Interviewer: The binder covers a largely nonpolar, charge-fringed surface across the helices of FliT, a flagellar protein from Enterobacteriaceae.

The target sequence is: MTHDALRQQIESLLVAMSDSLDKQRWRRLPALHRRLMMLFAQYRDAAPSPDELADLKARLRDGFAQIIARRQARAGQLQARMEKHRQQQEGRLAYSMVNLVAEQTS

The starting minibinder, 87 residues long, is: SEAQRLKDEEEVREWRLAVLEDVLKQYRQAQRMLERFMAAMAKRDPGSPELKKAGRVYASLVRDAAIIERMIEGVRRELRESRARRQ

Folding the sequences together gives this model.
């Protein structure tokens, strides 16, 4: 078994986790998490070099950090739009906030 | 070594935990914003369609936050168990 093939599966799983988080599909995340941990253990059992292992760990760390950064940026952009509406409207800002929250939860 | 394997897995779990905690923080922020909106709307127009819709969205946020909280507790439990095995 090659650790390159396992690495590709792990990277594909990271993409799937990112997609699930973006679409707020929380029920799928426990299974994806369990599969990630299983593949990571298999990767280590395939005896990668210390440099290869460190690189995969850095890739996972950076991938999750990028998910956080992207979500924070999106939230900031939506908040900025809500603040603009608030300055222009007394009651319309409140209605826009309801739609914003619904969009994040759907 | 076994200890190093557990430590590597803990790091991955910690990175995933950080994502879940950020998501929960965003849900709590949205909950607080919606609570303020609903309180203000209930005083001004308690029969409004906007207030009714806000109530449904709020219930959905509460349900989703509970799911996220359970996932966080699960990861934290796995970390505690792994750290105990390393000692």
């Amino acid at each position: 078994m090659t650790h390159d093939a396992l690495r590709q599966q792990i990277e594909s799983l990271l993409v799937a986790m990112s997609d699930s988080l973006d679409k707020q599909r929380w029920r799928r995340l426990p299974a994806l998490h369990r599969r990630l941990m299983m593949l990571f253990a298999q990767y280590r059992d395939a005896a990668p070099s210390p440099d290869e292992l460190a690189d995969l760990k850095a890739r996972l760390r950076d991938g999750f950090a990028q998910i956080i950064a992207r979500r924070q940026a999106r939230a900031g952009q939506l908040q900025a739009r809500m603040e603009k509406h608030r300055q222009q409207q007394e009651g319309r800002l409140a209605y826009s906030m309801v739609n914003l929250v619904a969009e994040q939860t759907s | 070594s076994e200890a190093q394997r557990l430590k590597d897995e803990e790091e991955v779990r910690e990175w995933r935990l950080a994502v879940l905690e950020d998501v929960l923080k965003q849900y709590r922020q949205a909950q607080r914003m919606l609570e303020r909106f609903m309180a203000a709307m209930a005083k001004r127009d308690p029969g409004s369609p906007e207030l009714k819709k806000a109530g449904r969205v709020y219930a959905s946020l509460v349900r989703d936050a509970a799911i996220i909280e359970r996932m966080i507790e699960g990861v934290r439990r796995e970390l505690r168990e792994s750290r105990a095995r390393r000692q």

How do they meet?

Designer: The binder's first helix runs past target Phe40, Met37 and Phe64 toward Trp26, which its second helix also touches. Nothing here is assayed; structures and outcomes alike are computed.

Interviewer: Does binding survive the binder swaps Met33Val/Arg44Trp intact?

Designer: No, it is predicted to weaken. Both lie in the first helix. Binder Met33 rests against target Met97, whereas the shorter valine only grazes Met82 and Val101. Binder position 44 has no lasting contact either way. Lost reach may matter, but neither swap is isolated. The starting design stays.

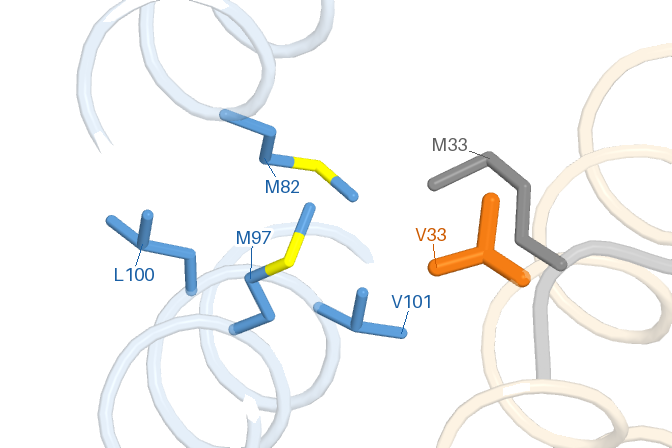
Met33Val near target Met82, Met97 and Val101, with the old side chain gray, the new one orange and target residues blue. The close-ups each come from a single predicted structure, whose polar contacts are dashed; the text goes by what most predictions agree on, which may be fewer bonds.

Interviewer: How would you characterise Val19Phe/Arg44Asp?

Designer: Impaired binding, by prediction, so it is dropped. Binder Val19 nestles among target Leu21, Phe64 and Ile68. Phenylalanine also reaches target His33 and Ile67, while binder Arg16 loses target Met17. The ring may crowd its neighbours, though the accompanying charge reversal could contribute.

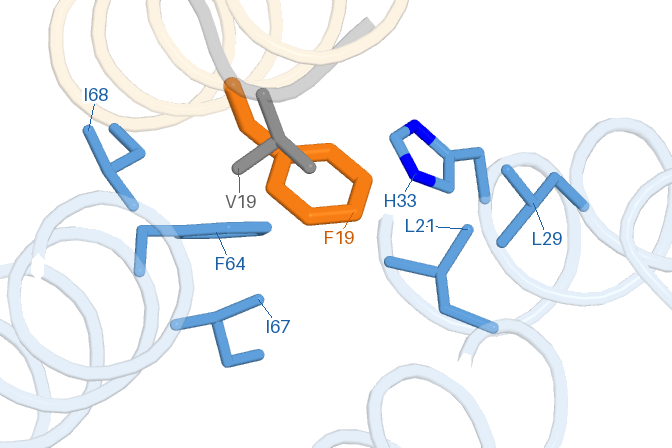
Val19Phe among target Leu21, His33, Phe64 and Ile68.

Interviewer: Is the effect of Glu9Asp/Met71Leu on affinity positive, negative or null?

Designer: Positive in the prediction, making this the best design so far. The shorter Asp9 keeps target Met37 and the salt bridge to target Arg44, but leaves Phe40. On the second helix, Leu71 retains target Trp26 and Pro30 but loses Leu29. These contacts don't explain the gain. Both swaps carry forward.

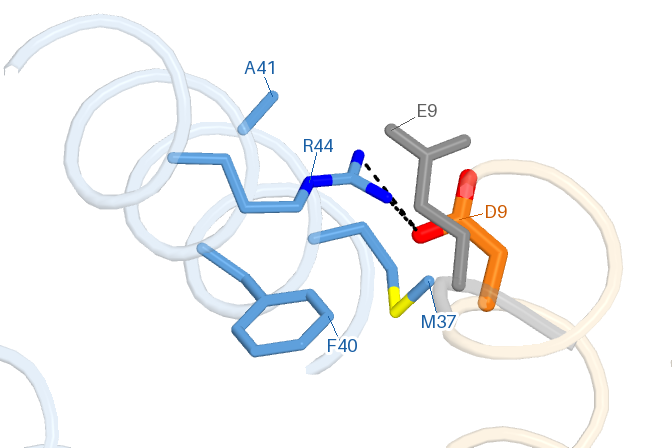
Glu9Asp beside target Met37, Phe40 and Arg44.

Interviewer: How does Trp15Ala/Ala30Leu rank against the best design so far?

Designer: Level in predicted binding, and level mutants are not carried forward. Binder Trp15 spans target Lys57, Leu60, Arg61 and Phe64; alanine keeps only Phe64. Further along the first helix, Leu30 brushes the target where alanine had no stable contact.

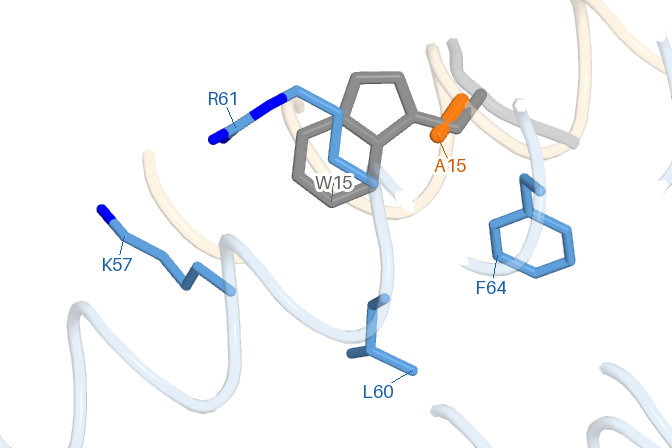
Trp15Ala facing target Lys57, Leu60, Arg61 and Phe64.

Interviewer: Does binding survive Trp15Ala/Ile67Glu?

Designer: Yes, intact, as modelled. Ala15 again keeps only target Phe64. Glu67, on the binder's second helix, stays against target Trp26 and turns a contact with Arg27 into a salt bridge. Trp15 looks dispensable, unless its partner swap compensates in each mutant.

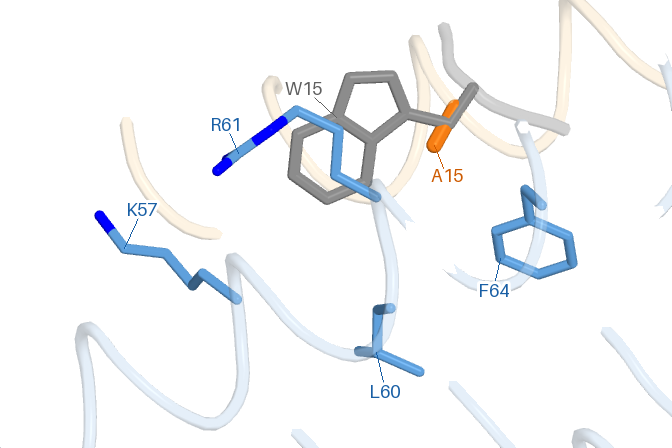
Trp15Ala with target Lys57, Leu60, Arg61 and Phe64.

Interviewer: What is the outcome of Leu20Pro?

Designer: Greatly impaired binding is predicted, and the swap is discarded. Binder Leu20 only skims target Leu29. Proline meets target His33, the binder shifts, and its Arg5 loses target Arg44. Proline lacks the backbone hydrogen that helices rely on, so it probably distorts the main binding helix.

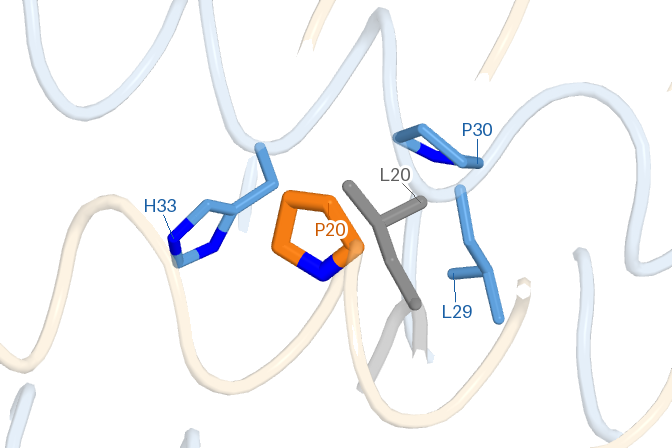
Leu20Pro near target Leu29, Pro30 and His33.

Interviewer: Which way does Asp9Glu/Arg36Ala move affinity?

Designer: Neither way, by prediction. Binder Glu9 regains target Phe40 but lacks the bridge to target Arg44, which binder Asp8 takes up. Binder position 36 has no firm contact before or after. Since restoring glutamate costs little, Leu71 may account for the earlier gain.

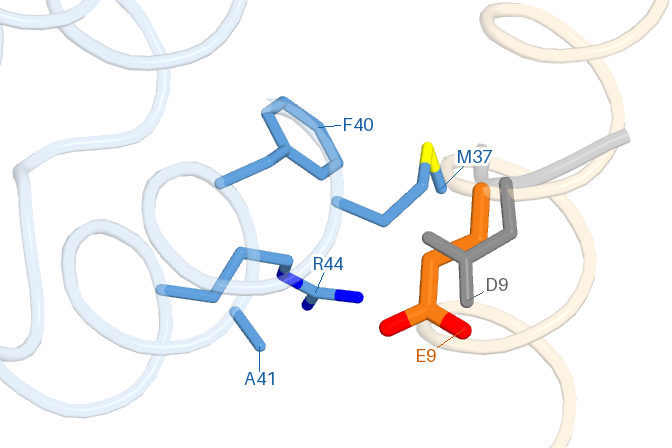
Asp9Glu beside target Met37, Phe40 and Arg44.

Interviewer: Where does Arg36Tyr rank?

Designer: Level with the best design so far in computed binding. Neither side chain settles against the target, which may be why trading a charge for a ring matters little.

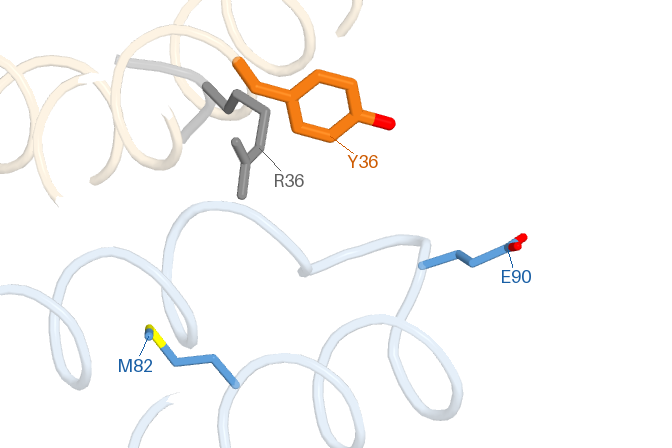
Arg36Tyr with target Met82 and Glu90.

Interviewer: Does binding withstand Val23Thr/Tyr27Val?

Designer: Yes, it is predicted to hold. Both original residues touch target Trp26 from the first helix. Threonine, shaped like valine, keeps that contact but loses target Arg71, while Val27 falls out of steady contact. The second helix may cover Trp26 well enough.

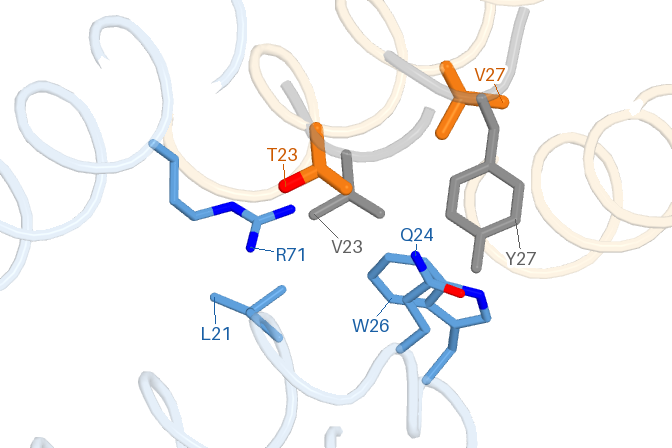
Val23Thr/Tyr27Val near target Gln24, Trp26 and Arg71.

Interviewer: How would you describe Asp22Asn?

Designer: Unchanged binding, as modelled. The neutral amide still lies against target Ile68 but loses aspartate's hydrogen bond to Gln72. That bond may be worth little, or new contacts further along the helix may offset it.

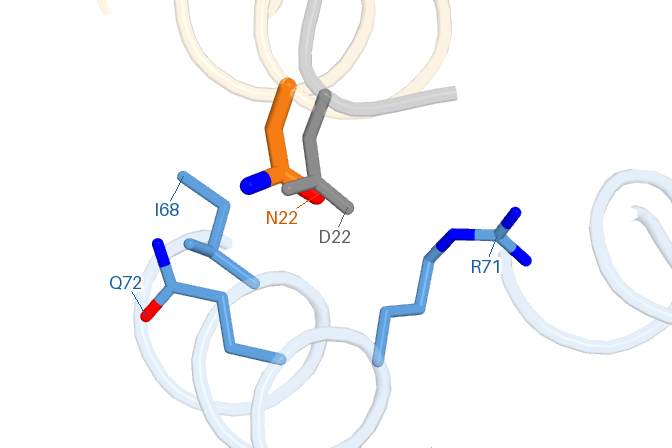
Asp22Asn beside target Ile68, Arg71 and Gln72.

Interviewer: Is Phe37Tyr positive, negative or null?

Designer: Null for predicted affinity. Late in the first helix, Phe37 touches target Gly91; with a hydroxyl added, the ring merely grazes Gln89. This suggests a loose edge of the interface.

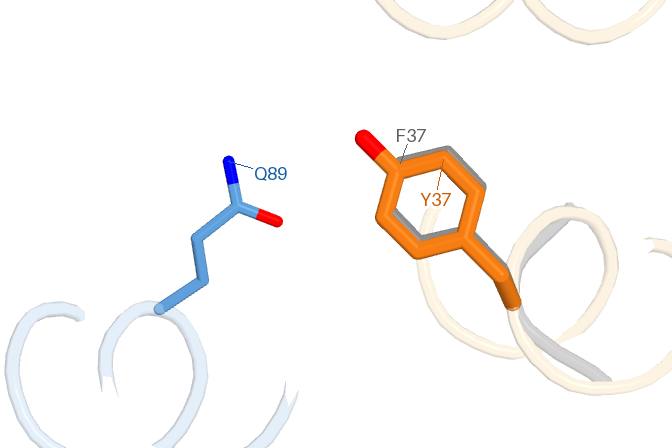
Phe37Tyr near target Gln89, with the old binder laid onto the new pose.

Interviewer: How does Glu50Ala/Ile67Glu compare with the best design so far?

Designer: Level in predicted binding. On the second helix, Ala50 meets target Tyr95, where glutamate had no stable contact. Glu67 again pairs with target Arg27, while binder Asp22 loses its bond to target Gln72. Neither mutant with this salt bridge comes out ahead, perhaps because water competes for the charges.

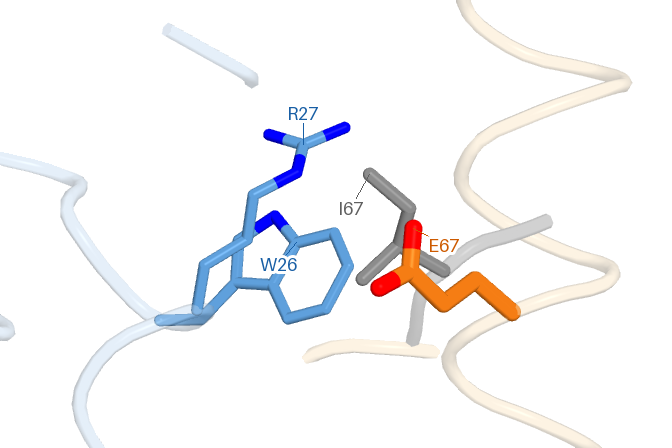
Ile67Glu beside target Trp26 and Arg27.

Interviewer: Does binding survive Asp9Gln?

Designer: Yes, intact in the prediction. Glutamine keeps target Met37 and adds Phe40, while the salt bridge to target Arg44 again passes to binder Asp8. Position 9 apparently needs no charge when a neighbour can supply it.

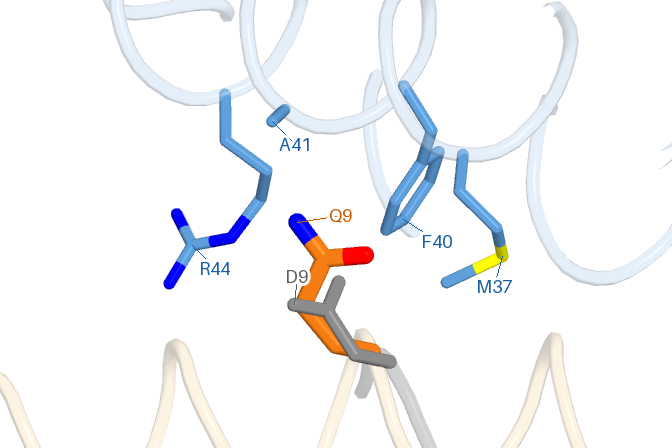
Asp9Gln beside target Met37, Phe40 and Arg44.

Interviewer: What comes of Ala30Leu/Ile68Leu?

Designer: Unchanged predicted binding. Unlike alanine, binder Leu30 reaches target Leu78 and Met82, but only faintly. Binder Leu68 leans on target Trp26 as isoleucine does, so the nonpolar cover seems equivalent.

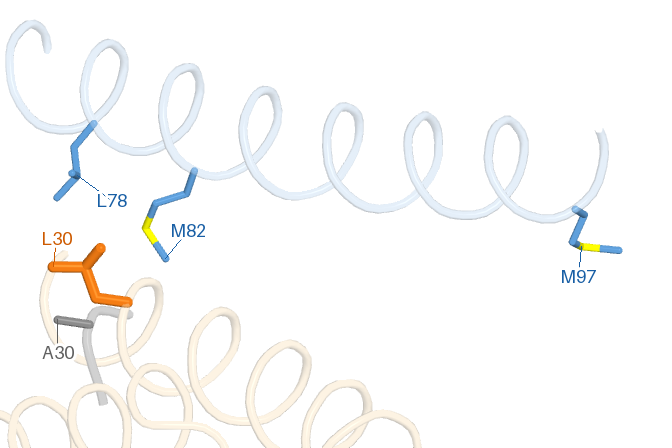
Ala30Leu near target Leu78, Met82 and Met97.

Interviewer: What is the effect of Arg16Trp on affinity?

Designer: Positive, by prediction, and it joins Asp9 and Leu71 in the best design so far. On the first helix, Arg16 touches target Met17 and hydrogen-bonds to His33. Tryptophan gives up that bond, keeps both neighbours, and adds target Leu21, Leu29 and Phe64. A broad ring probably suits this mostly nonpolar hollow better than a charge does. As the only swap, it earns the credit.

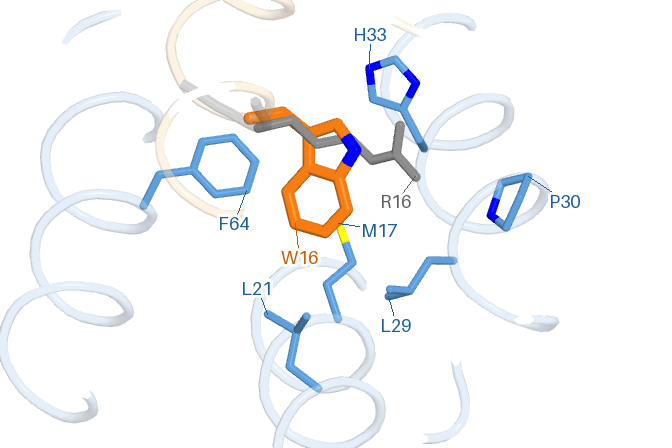
Arg16Trp among target Met17, Leu21, Leu29, His33 and Phe64.

Interviewer: Where does Arg13Met rank against that design?

Designer: Level in modelled binding. Both side chains lie against target Met37, so arginine's hydrocarbon stem may already provide what methionine offers.

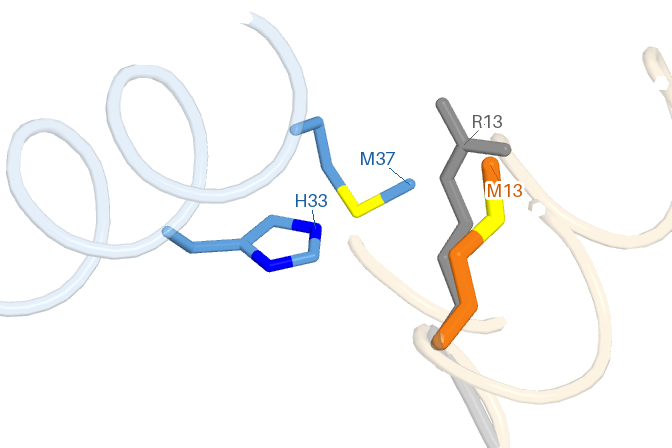
Arg13Met beside target His33 and Met37.

Interviewer: Does binding survive Ala18Ile?

Designer: Yes, it is expected to stay about the same. Isoleucine firms up alanine's glancing contact with target Ile68, while binder Val57 loses target Val98. The added bulk brings no evident benefit, so alanine stays.

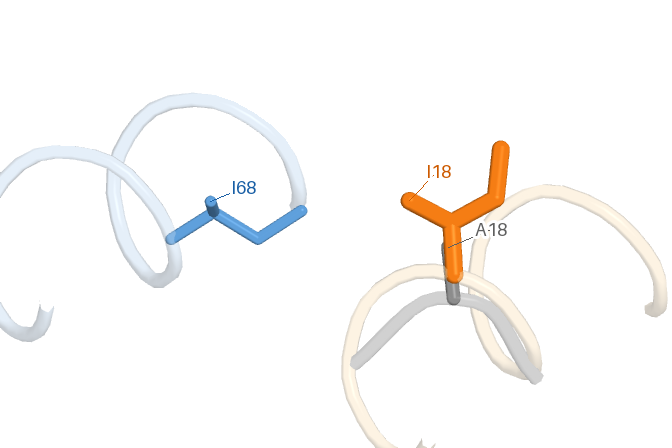
Ala18Ile beside target Ile68.

Interviewer: Which design is best overall?

Designer: Glu9Asp/Arg16Trp/Met71Leu, predicted to bind far better than the start, with a confidently modelled interface.

Its sequence is: SEAQRLKDDEEVREWWLAVLEDVLKQYRQAQRMLERFMAAMAKRDPGSPELKKAGRVYASLVRDAAIIERLIEGVRRELRESRARRQ

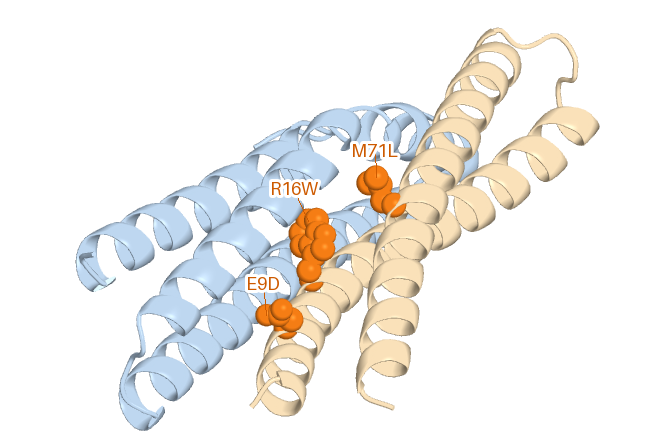
The final complex, target pale blue and binder pale orange, with the side chains changed by Glu9Asp/Arg16Trp/Met71Leu as orange spheres.

Interviewer: What does this target want from a binder?

Designer: The predictions favor an unbroken first helix with a nonpolar face: a large aromatic at position 16 for the hollow around target Leu21, Leu29 and Phe64, flanked by compact Val12 and Val19. On the second helix, they favor nonpolar cover, with isoleucine or leucine at 68 against target Trp26, and probably leucine at 71 by target Pro30. Binder Asp8 and Glu11 pair with target Lys57, though they, like Val12, are never varied. Position 9 accepts aspartate, glutamate or glutamine.

Above all, the predictions argue against proline at binder position 20. Less certainly, since each comes with a swap of binder Arg44, they disfavor a bulky ring at 19 and valine at 33. Extra salt bridges and light contacts around the rim bring no predicted gain.